# Mutating a minibinder against a dienelactone hydrolase family protein

The target is a dienelactone hydrolase family protein from Pseudoalteromonas.

Target sequence, possibly a single domain: MNYIILSDIHGDTSYLRQFGERLQGRVEYLTPYSRIDLNTKLPSESQYEFFKRVSSLDVYFESALNKLKQSHSPVSVIGFSVGATVAWRLAALDLPTLNQCIGVFGSRIRDYLYIKPVKPTVLLFSNEEHYFSTDVLESNLVKKLQLAMPHDDIKTIADDGILSKTIFSVVKR

Starting binder sequence: MIDVTQEDLEELGLVKVTNDEPVIIFILQKGDVEIVFEFERNELYANNKKVPVPPEVRTKDQLRDFIRKNLL

Folding the sequences together gives this model.
Amino acid sequence: MNYIILSDIHGDTSYLRQFGERLQGRVEYLTPYSRIDLNTKLPSESQYEFFKRVSSLDVYFESALNKLKQSHSPVSVIGFSVGATVAWRLAALDLPTLNQCIGVFGSRIRDYLYIKPVKPTVLLFSNEEHYFSTDVLESNLVKKLQLAMPHDDIKTIADDGILSKTIFSVVKR
Amino acid sequence: MIDVTQEDLEELGLVKVTNDEPVIIFILQKGDVEIVFEFERNELYANNKKVPVPPEVRTKDQLRDFIRKNLL
């Protein structure tokens, strides 16, 4: 199976790379940022401020969509944080090579509750997404899992803990 | 619509949740009721349901009274 990992706002991190190395297959990593963007980050700027200034959910979605359109083999998408919201939006498109979407802790999914996936989709929600996650409708294509952990546990994804084990349990082979 | 600062929300007893997600939320847990204020969208939630807030509720004190009377 081929995989695309859609990063959180931190981009190309060691914890996502180490997680991806545990997937059985070819793994590609996408971030919200271009190489030019990365050179413009200010020292006083939070990562969230940087994301808002140089990128957006729409820019990230279009980048991921273009990558998927170039794929000639089945691919599963695993998105984290802002990447999870992008994965959710991709799942509504009938893309021939898209096998599955997994969204991990995507709080901006609340802006896209009208999305109706046409591909198998699993959403994991942290404590911080619980306020809206009950409004996300399950279906034969949409499964959601509420986890009792903070959003920033994404940073532990390299470890063989509850979060990584849960993701591996829902990945389609 | 609700004209409050982040400091106003803290003075009302809501606790800011800091995370890497691109969202700013404040939470108050009082008994069986969880109040969430999503700052950038100016939205109020109680027990995972969006709360319709009347347009006359605009100030910190009006928000406090609204929450106390209607949600707690």
């Amino acid at each position: 199976m081929n995989y695309i990992i859609l990063s959180d706002i931190h981009g190309d991190t060691s914890y996502l790379r180490q997680f991806g190395e545990r997937l059985q297959g070819r793994v590609e990593y996408l971030t919200p940022y271009s190489r030019i963007d990365l050179n413009t980050k200010l020292p006083s700027e939070s990562q969230y401020e940087f994301f808002k200034r140089v990128s957006s959910l729409d820019v990230y979605f279009e980048s991921a969509l273009n990558k998927l359109k170039q794929s000639h083999s089945p691919v599963s998408v695993i998105g984290f944080s802002v990447g999870a919201t992008v994965a959710w939006r991709l799942a509504a498109l009938d893309l021939p090579t898209l096998n599955q979407c997994i969204g991990v802790f995507g709080s901006r999914i609340r802006d896209y509750l009208y999305i109706k996936p046409v591909k198998p989709t699993v959403l994991l929600f942290s404590n911080e997404e619980h306020y809206f996650s009950t409004d996300v409708l399950e279906s034969n294509l949409v499964k959601k899992l509420q986890l009792a952990m903070p959003h920033d546990d994404i940073k532990t994804i390299a470890d063989d803990g509850i979060l990584s084990k849960t993701i591996f349990s829902v990945v389609k082979r | 619509m609700i004209d409050v600062t982040q400091e106003d929300l803290e003075e009302l007893g809501l606790v800011k949740v800091t995370n890497d997600e691109p969202v700013i939320i404040f939470i108050l847990q009082k008994g069986d009721v969880e109040i969430v204020f999503e700052f950038e969208r100016n939205e109020l939630y109680a027990n995972n349901k969006k709360v319709p807030v009347p347009p006359e509720v605009r100030t910190k004190d009006q928000l406090r009274d609204f929450i106390r009377k209607n949600l707690l």

Every structure and every change in binding described here is a prediction rather than a measurement.

Mutant 1 puts arginine in place of Glu21, in a binder loop. The starting design, our first template, has no reliable placement on the target, so the glutamate has no contacts to report. Predicted binding after this mutation is about the same, and the template stays. Arg21 forms a salt bridge with the target's Glu129, hydrogen bonds to Ser107 and the Glu128 backbone, and rests against His151, yet these contacts bring no clear advantage.

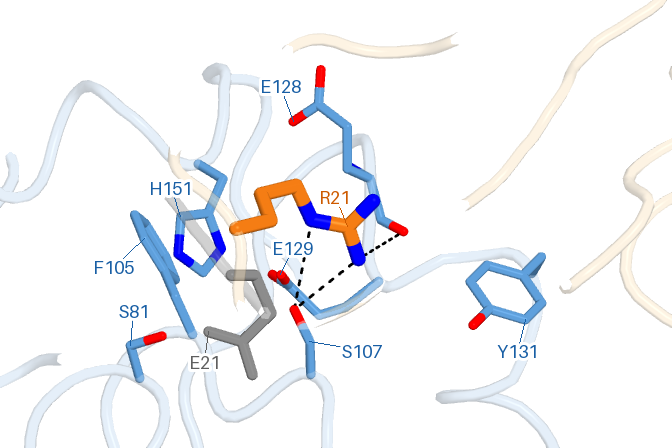
Arginine in place of Glu21 near target Ser107, Glu128, Glu129 and His151, with the old side chain gray, the new one orange and target residues blue. Only one of the repeated predictions is pictured each time, with dashes for its possible hydrogen bonds; the text counts only contacts that most of the models share.

Mutant 2 has lysine in place of Val36, on the binder's third strand, again with no dependable contacts beforehand. Relative to the template, modelled binding deteriorates, and the mutation is dropped. The binder still has no settled position, so contacts cannot explain the result, though valine generally suits a strand better than lysine does.

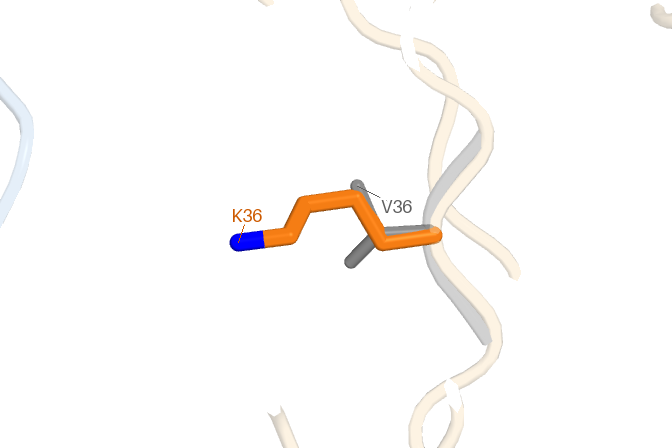
Lysine in place of Val36, with the old binder laid onto the new pose and no target residue close enough to draw.

Mutant 3 tries histidine in place of Asn48, a binder loop residue with no established partners. Given this mutation, the model expects improved binding, and it becomes the template. His48 lies against the target's His130 and Thr134, hydrogen bonding to the backbone of the first and using its own backbone to bond to the second. A ring that offers both a flat surface and polar atoms may help anchor the binder.

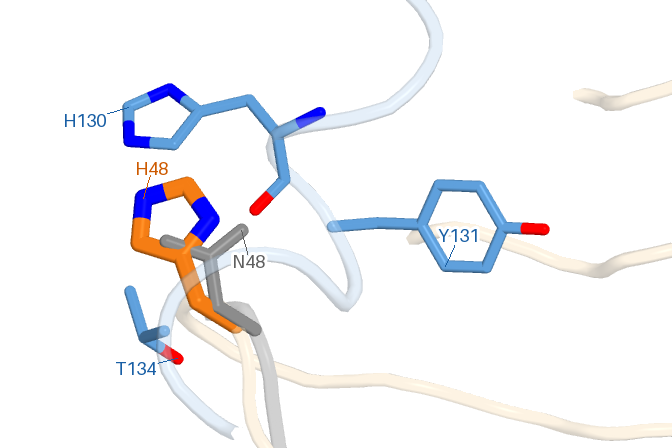
Histidine in place of Asn48, with target His130, Tyr131 and Thr134.

Mutant 4 carries valine in place of Ile25, which leans on the target's Tyr131 from the binder's second strand. Predicted binding is reduced, so isoleucine stays. With one carbon removed, the binder can no longer be placed reliably, suggesting that it needs isoleucine's reach toward the tyrosine.

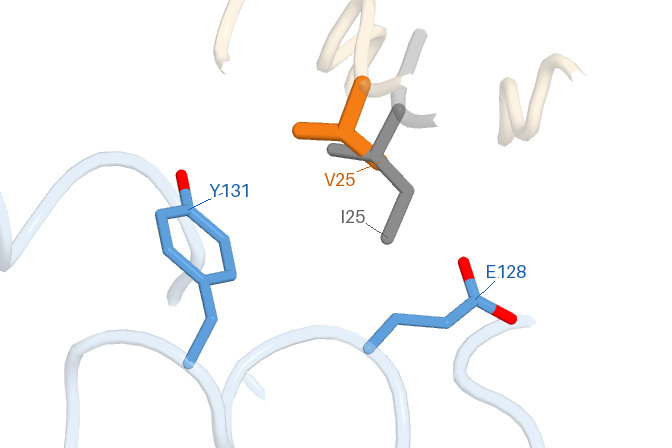
Valine in place of Ile25, with target Glu128 and Tyr131.

Mutant 5 puts glycine in place of Pro22, also on the second strand. The proline touches the target's Tyr48, and its backbone hydrogen bonds to Arg108. Relative to the template, computed binding improves greatly, and glycine is carried forward. Gly22 only grazes those two residues, but its neighbours rearrange: binder Asn19 bonds to target Ser107, and binder Asp20 leaves target Asp152 for Ile9, despite nearing the like-charged Asp8. Removing the rigid proline probably lets the adjoining loop settle better.

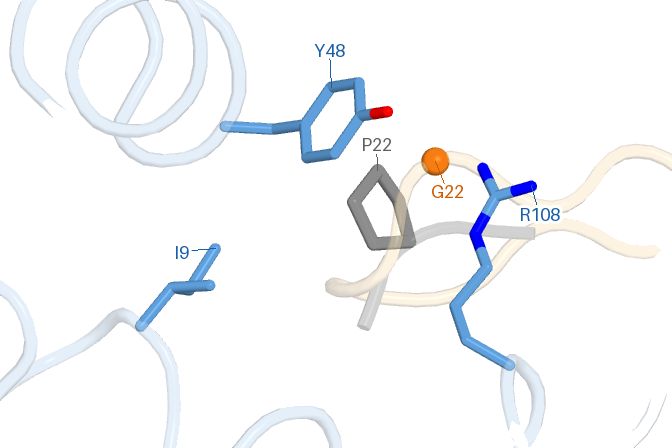
Glycine in place of Pro22, with target Ile9, Tyr48 and Arg108.

Mutant 6 has threonine in place of Glu21. In the current template, this glutamate hydrogen bonds to the target's Ser81, Ser107 and Arg108 and touches Val82 and His151, though it lies near the negative Glu129. Given threonine, the model expects diminished binding, and the template stands. Thr21 touches target Ser107 but hydrogen bonds only through its backbone, to Tyr48 and Arg108. It seems too short to replace the carboxylate's network.

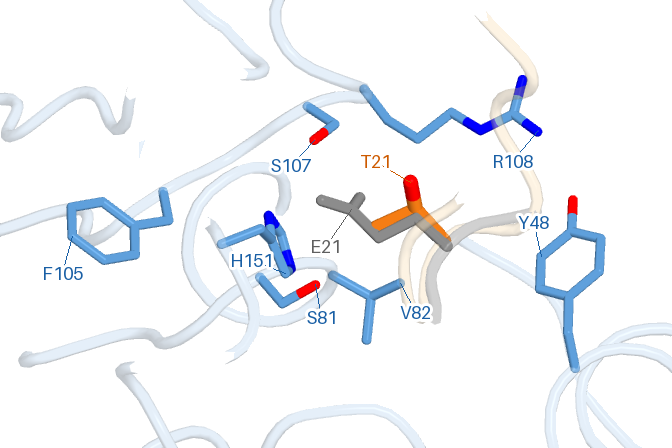
Threonine in place of Glu21, with target Tyr48, Ser81, Ser107 and Arg108.

Mutant 7 tries isoleucine in place of Glu38, a third-strand residue resting on the target's Tyr131. Binding after this mutation is predicted to weaken, so it is set aside. Ile38 still meets the tyrosine, but binder Ile25 no longer does, and binder Asp20 and Glu21 lose hydrogen bonds to target His151 and the Arg108 backbone. A branched, nonpolar side chain here may nudge the sheet out of position.

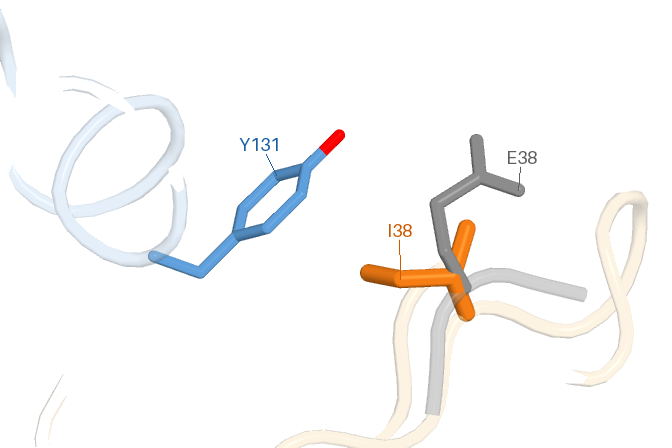
Isoleucine in place of Glu38, with target Tyr131.

Mutant 8 carries asparagine in place of Glu21, the loop residue bonded to target Ser81, Ser107 and Arg108. Against the template, modelled binding deteriorates sharply, and glutamate stays. Asn21 keeps a bond to Ser107 and one from its own backbone to Arg108, but loses Ser81 and the bonds to the target's backbone. Contacts around target Arg110 also reshuffle. Polarity alone appears insufficient without glutamate's length or charge.

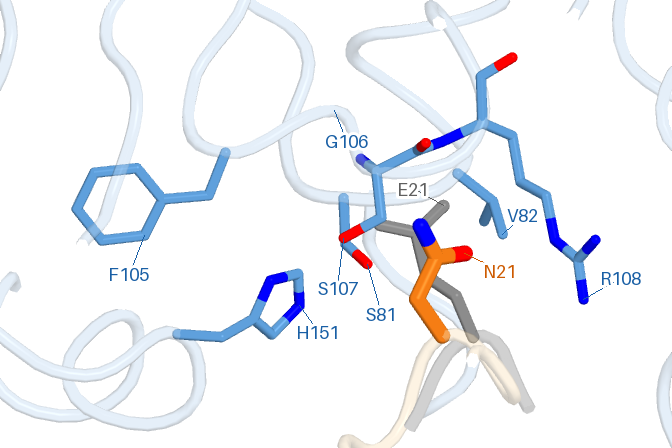
Asparagine in place of Glu21, with target Ser81, Val82, Ser107 and Arg108.

Mutant 9 puts arginine in place of Thr18, which just brushes the target's Glu128 from the first strand. The model expects essentially unaltered binding, and the template is retained. Arg18 finds no lasting partner, probably explaining the indifference. Elsewhere, target Arg110 trades a salt bridge with binder Glu43 for bridges with Glu38 and Glu40.

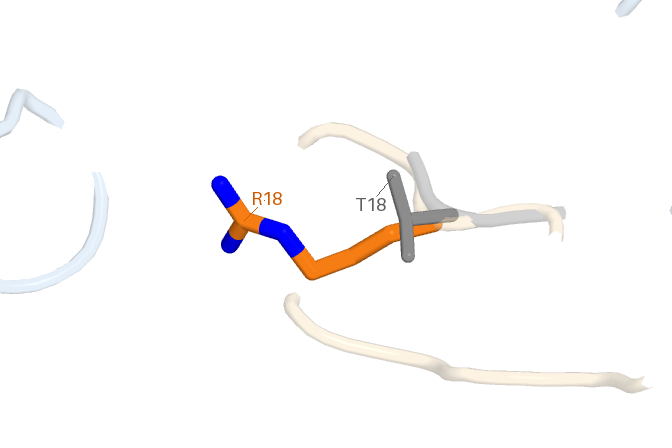
Arginine in place of Thr18, with no target residue close enough to draw.

Mutant 10 combines leucine in place of Asn19, aspartate in place of Glu38 and glutamine in place of Glu40. On the first strand, Asn19 bonds to target Ser107 and Glu128 and touches His151. Glu38 rests on target Tyr131, and the loop residue Glu40 pairs with target Arg108. Predicted binding after these mutations is improved, and all three enter the template. Leu19 lies against target Glu128 and His151, Asp38 adds a hydrogen bond to Tyr131 and a salt bridge to Arg110, and Gln40 bonds to that same arginine. Binder Glu21 also gains a bond to target Thr85. The shorter acid may fit well between tyrosine and arginine, but no single mutation can be credited.

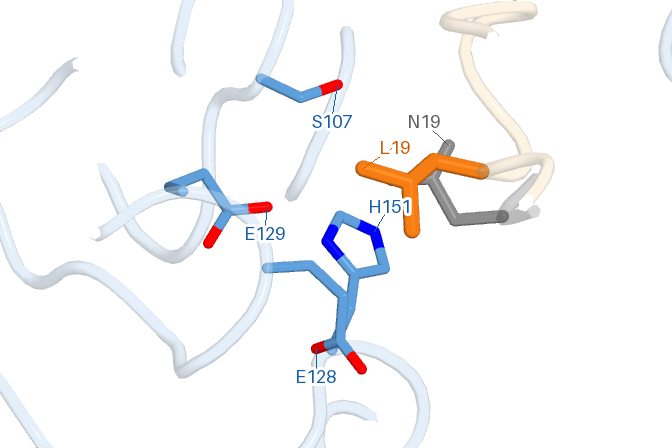
Leucine in place of Asn19, with target Ser107, Glu128, Glu129 and His151.

Mutant 11 has lysine in place of Asp20, glutamine in place of Arg41 and leucine in place of Tyr45. In the binder's loops, Asp20 bonds to target Ser81 and His151, while Arg41 touches target Arg110 and pairs with Asp111. Tyr45, on the fourth strand, meets target Tyr131. Relative to the template, computed binding falls steeply, and the set is discarded. The binder shifts: Lys20 pairs with target Asp152 but lacks the aspartate's hydrogen bonds, Gln41 loses the salt bridge, and Leu45 still touches Tyr131. The lost polar contacts are plausible causes, though their effects cannot be separated.

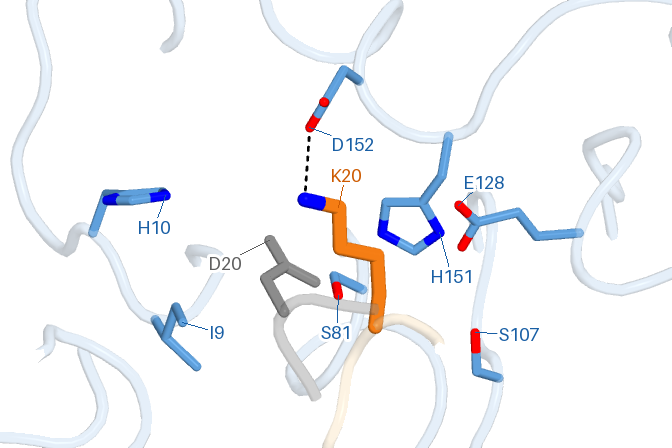
Lysine in place of Asp20, with target Ile9, Ser81, His151 and Asp152.

Mutant 12 tries isoleucine in place of Val17, a first-strand residue in faint contact with target Glu128. Given this mutation, expected binding is about the same, so valine remains. Ile17 makes equally little contact, and an extra carbon at the rim probably has little to do.

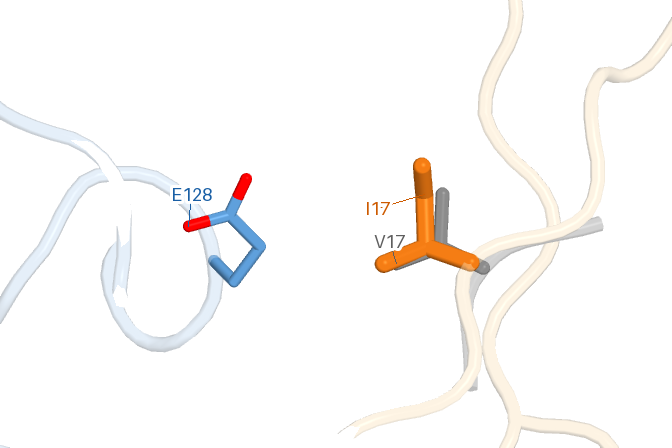
Isoleucine in place of Val17, with target Glu128.

Mutant 13 brings isoleucine in place of Val23, aspartate in place of Ile25 and tryptophan in place of Gln40. From the second strand, Val23 nestles against target Ser107, Arg108 and Arg110, and Ile25 against Tyr131. Gln40 bonds to target Arg110. Predicted binding is greatly reduced, and none is kept. The binder loses its defined placement. A charge at the nonpolar contact with Tyr131 could be responsible, as could the added bulk at either other position.

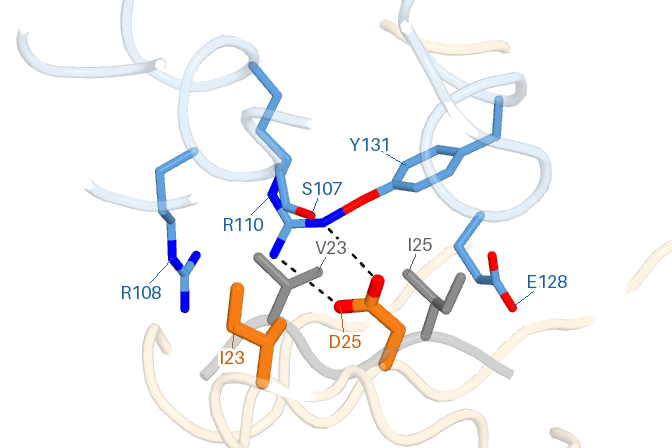
Isoleucine in place of Val23 and aspartate in place of Ile25, with target Ser107, Arg108, Arg110 and Tyr131.

Mutant 14 puts glycine in place of His48, the loop residue that now bonds to target His130 and touches both it and Tyr131. Compared with the template, modelled binding deteriorates, so histidine stays. Gly48 retains only the backbone hydrogen bond to target Thr134, supporting the idea that the ring itself contributes.

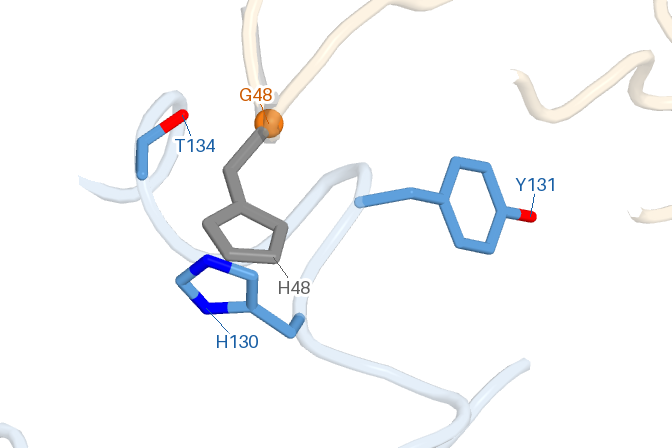
Glycine in place of His48, with target His130, Tyr131 and Thr134.

Mutant 15 carries asparagine in place of Val23, the strand residue seated against target Ser107, Arg108 and Arg110. The model expects much diminished binding, and the template holds. Asn23 gains a hydrogen bond to the Ser107 backbone but loses touch with Arg108, while binder Asp20 loses its bonds to target Ser81 and His151. Satisfying the new polar group may pull the neighbouring loop out of place.

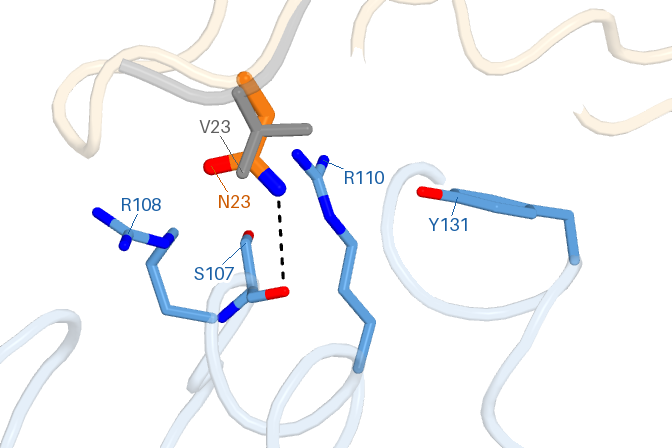
Asparagine in place of Val23, with target Ser107, Arg108, Arg110 and Tyr131.

Mutant 16 combines alanine in place of Gly22, glycine in place of His48 and glutamate in place of Lys69. Gly22 skims target Tyr48 and Arg108, His48 engages target His130, Tyr131 and Thr134, and Lys69, on the binder's second helix, has no regular partner on the target. Predicted binding after these mutations is far weaker, and they are dropped. Ala22 presses on target Tyr48, Gly48 keeps only its backbone bond, Glu69 stays out of steady contact, and binder Glu21 loses its bond to target Ser81. Removing the histidine alone costs less, so another mutation probably adds to the loss, perhaps alanine by crowding the loop.

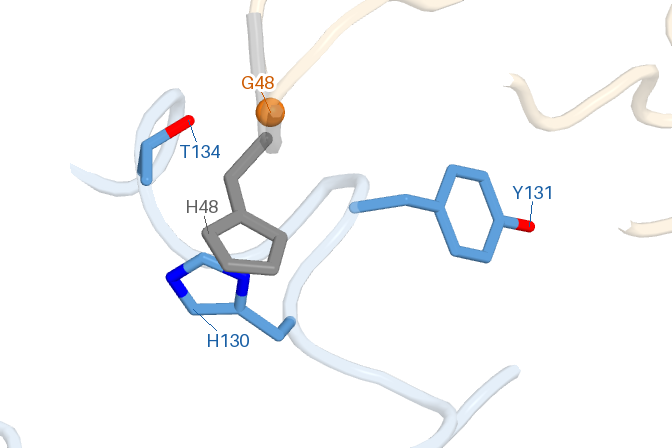
Glycine in place of His48 in the triple mutant, with target His130, Tyr131 and Thr134.

The best design overall is mutant 10, predicted to bind far better than the start and with a confidently modelled interface. It differs from the start by Leu19, Gly22, Asp38, Gln40 and His48.

Final binder sequence: MIDVTQEDLEELGLVKVTLDEGVIIFILQKGDVEIVFDFQRNELYANHKKVPVPPEVRTKDQLRDFIRKNLL

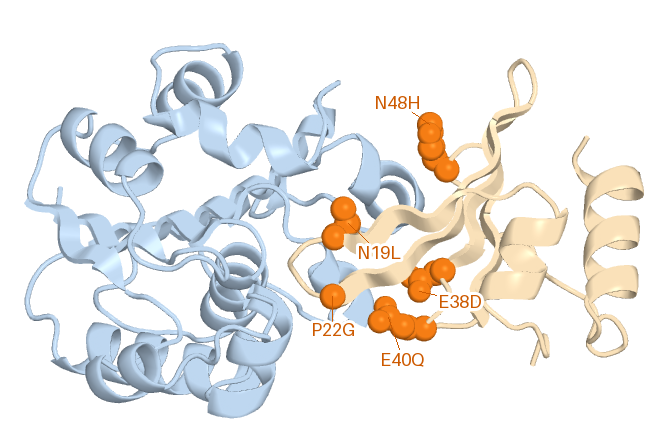
The whole final complex, with the target pale blue, the binder pale orange and the side chains that differ from the start as orange spheres.

For this target, the predictions favor an acidic binder loop, with Asp20 bonding to the target's Ser81 and His151, and the longer Glu21 reaching Ser81, Thr85, Ser107 and Arg108. That loop does best with glycine at position 22 and a compact, nonpolar valine at 23. They also favor surrounding the target's Tyr131 with the binder's Ile25, Val36, Asp38 and Tyr45, while a histidine ring at 48 extends the patch to target His130. Complementary polar groups complete the interface: binder Asp38 and Gln40 meet target Arg110, and binder Arg41 pairs with target Asp111. Leu19, Asp38 and Gln40 are supported only as a set.

The binder changes to avoid, by these predictions, are shorter, neutral residues at 21, proline at 22, asparagine at 23, a smaller side chain at 25, lysine at 36, isoleucine at 38 and loss of the ring at 48. Positions 17 and 18, at the rim, are indifferent to the mutations tried.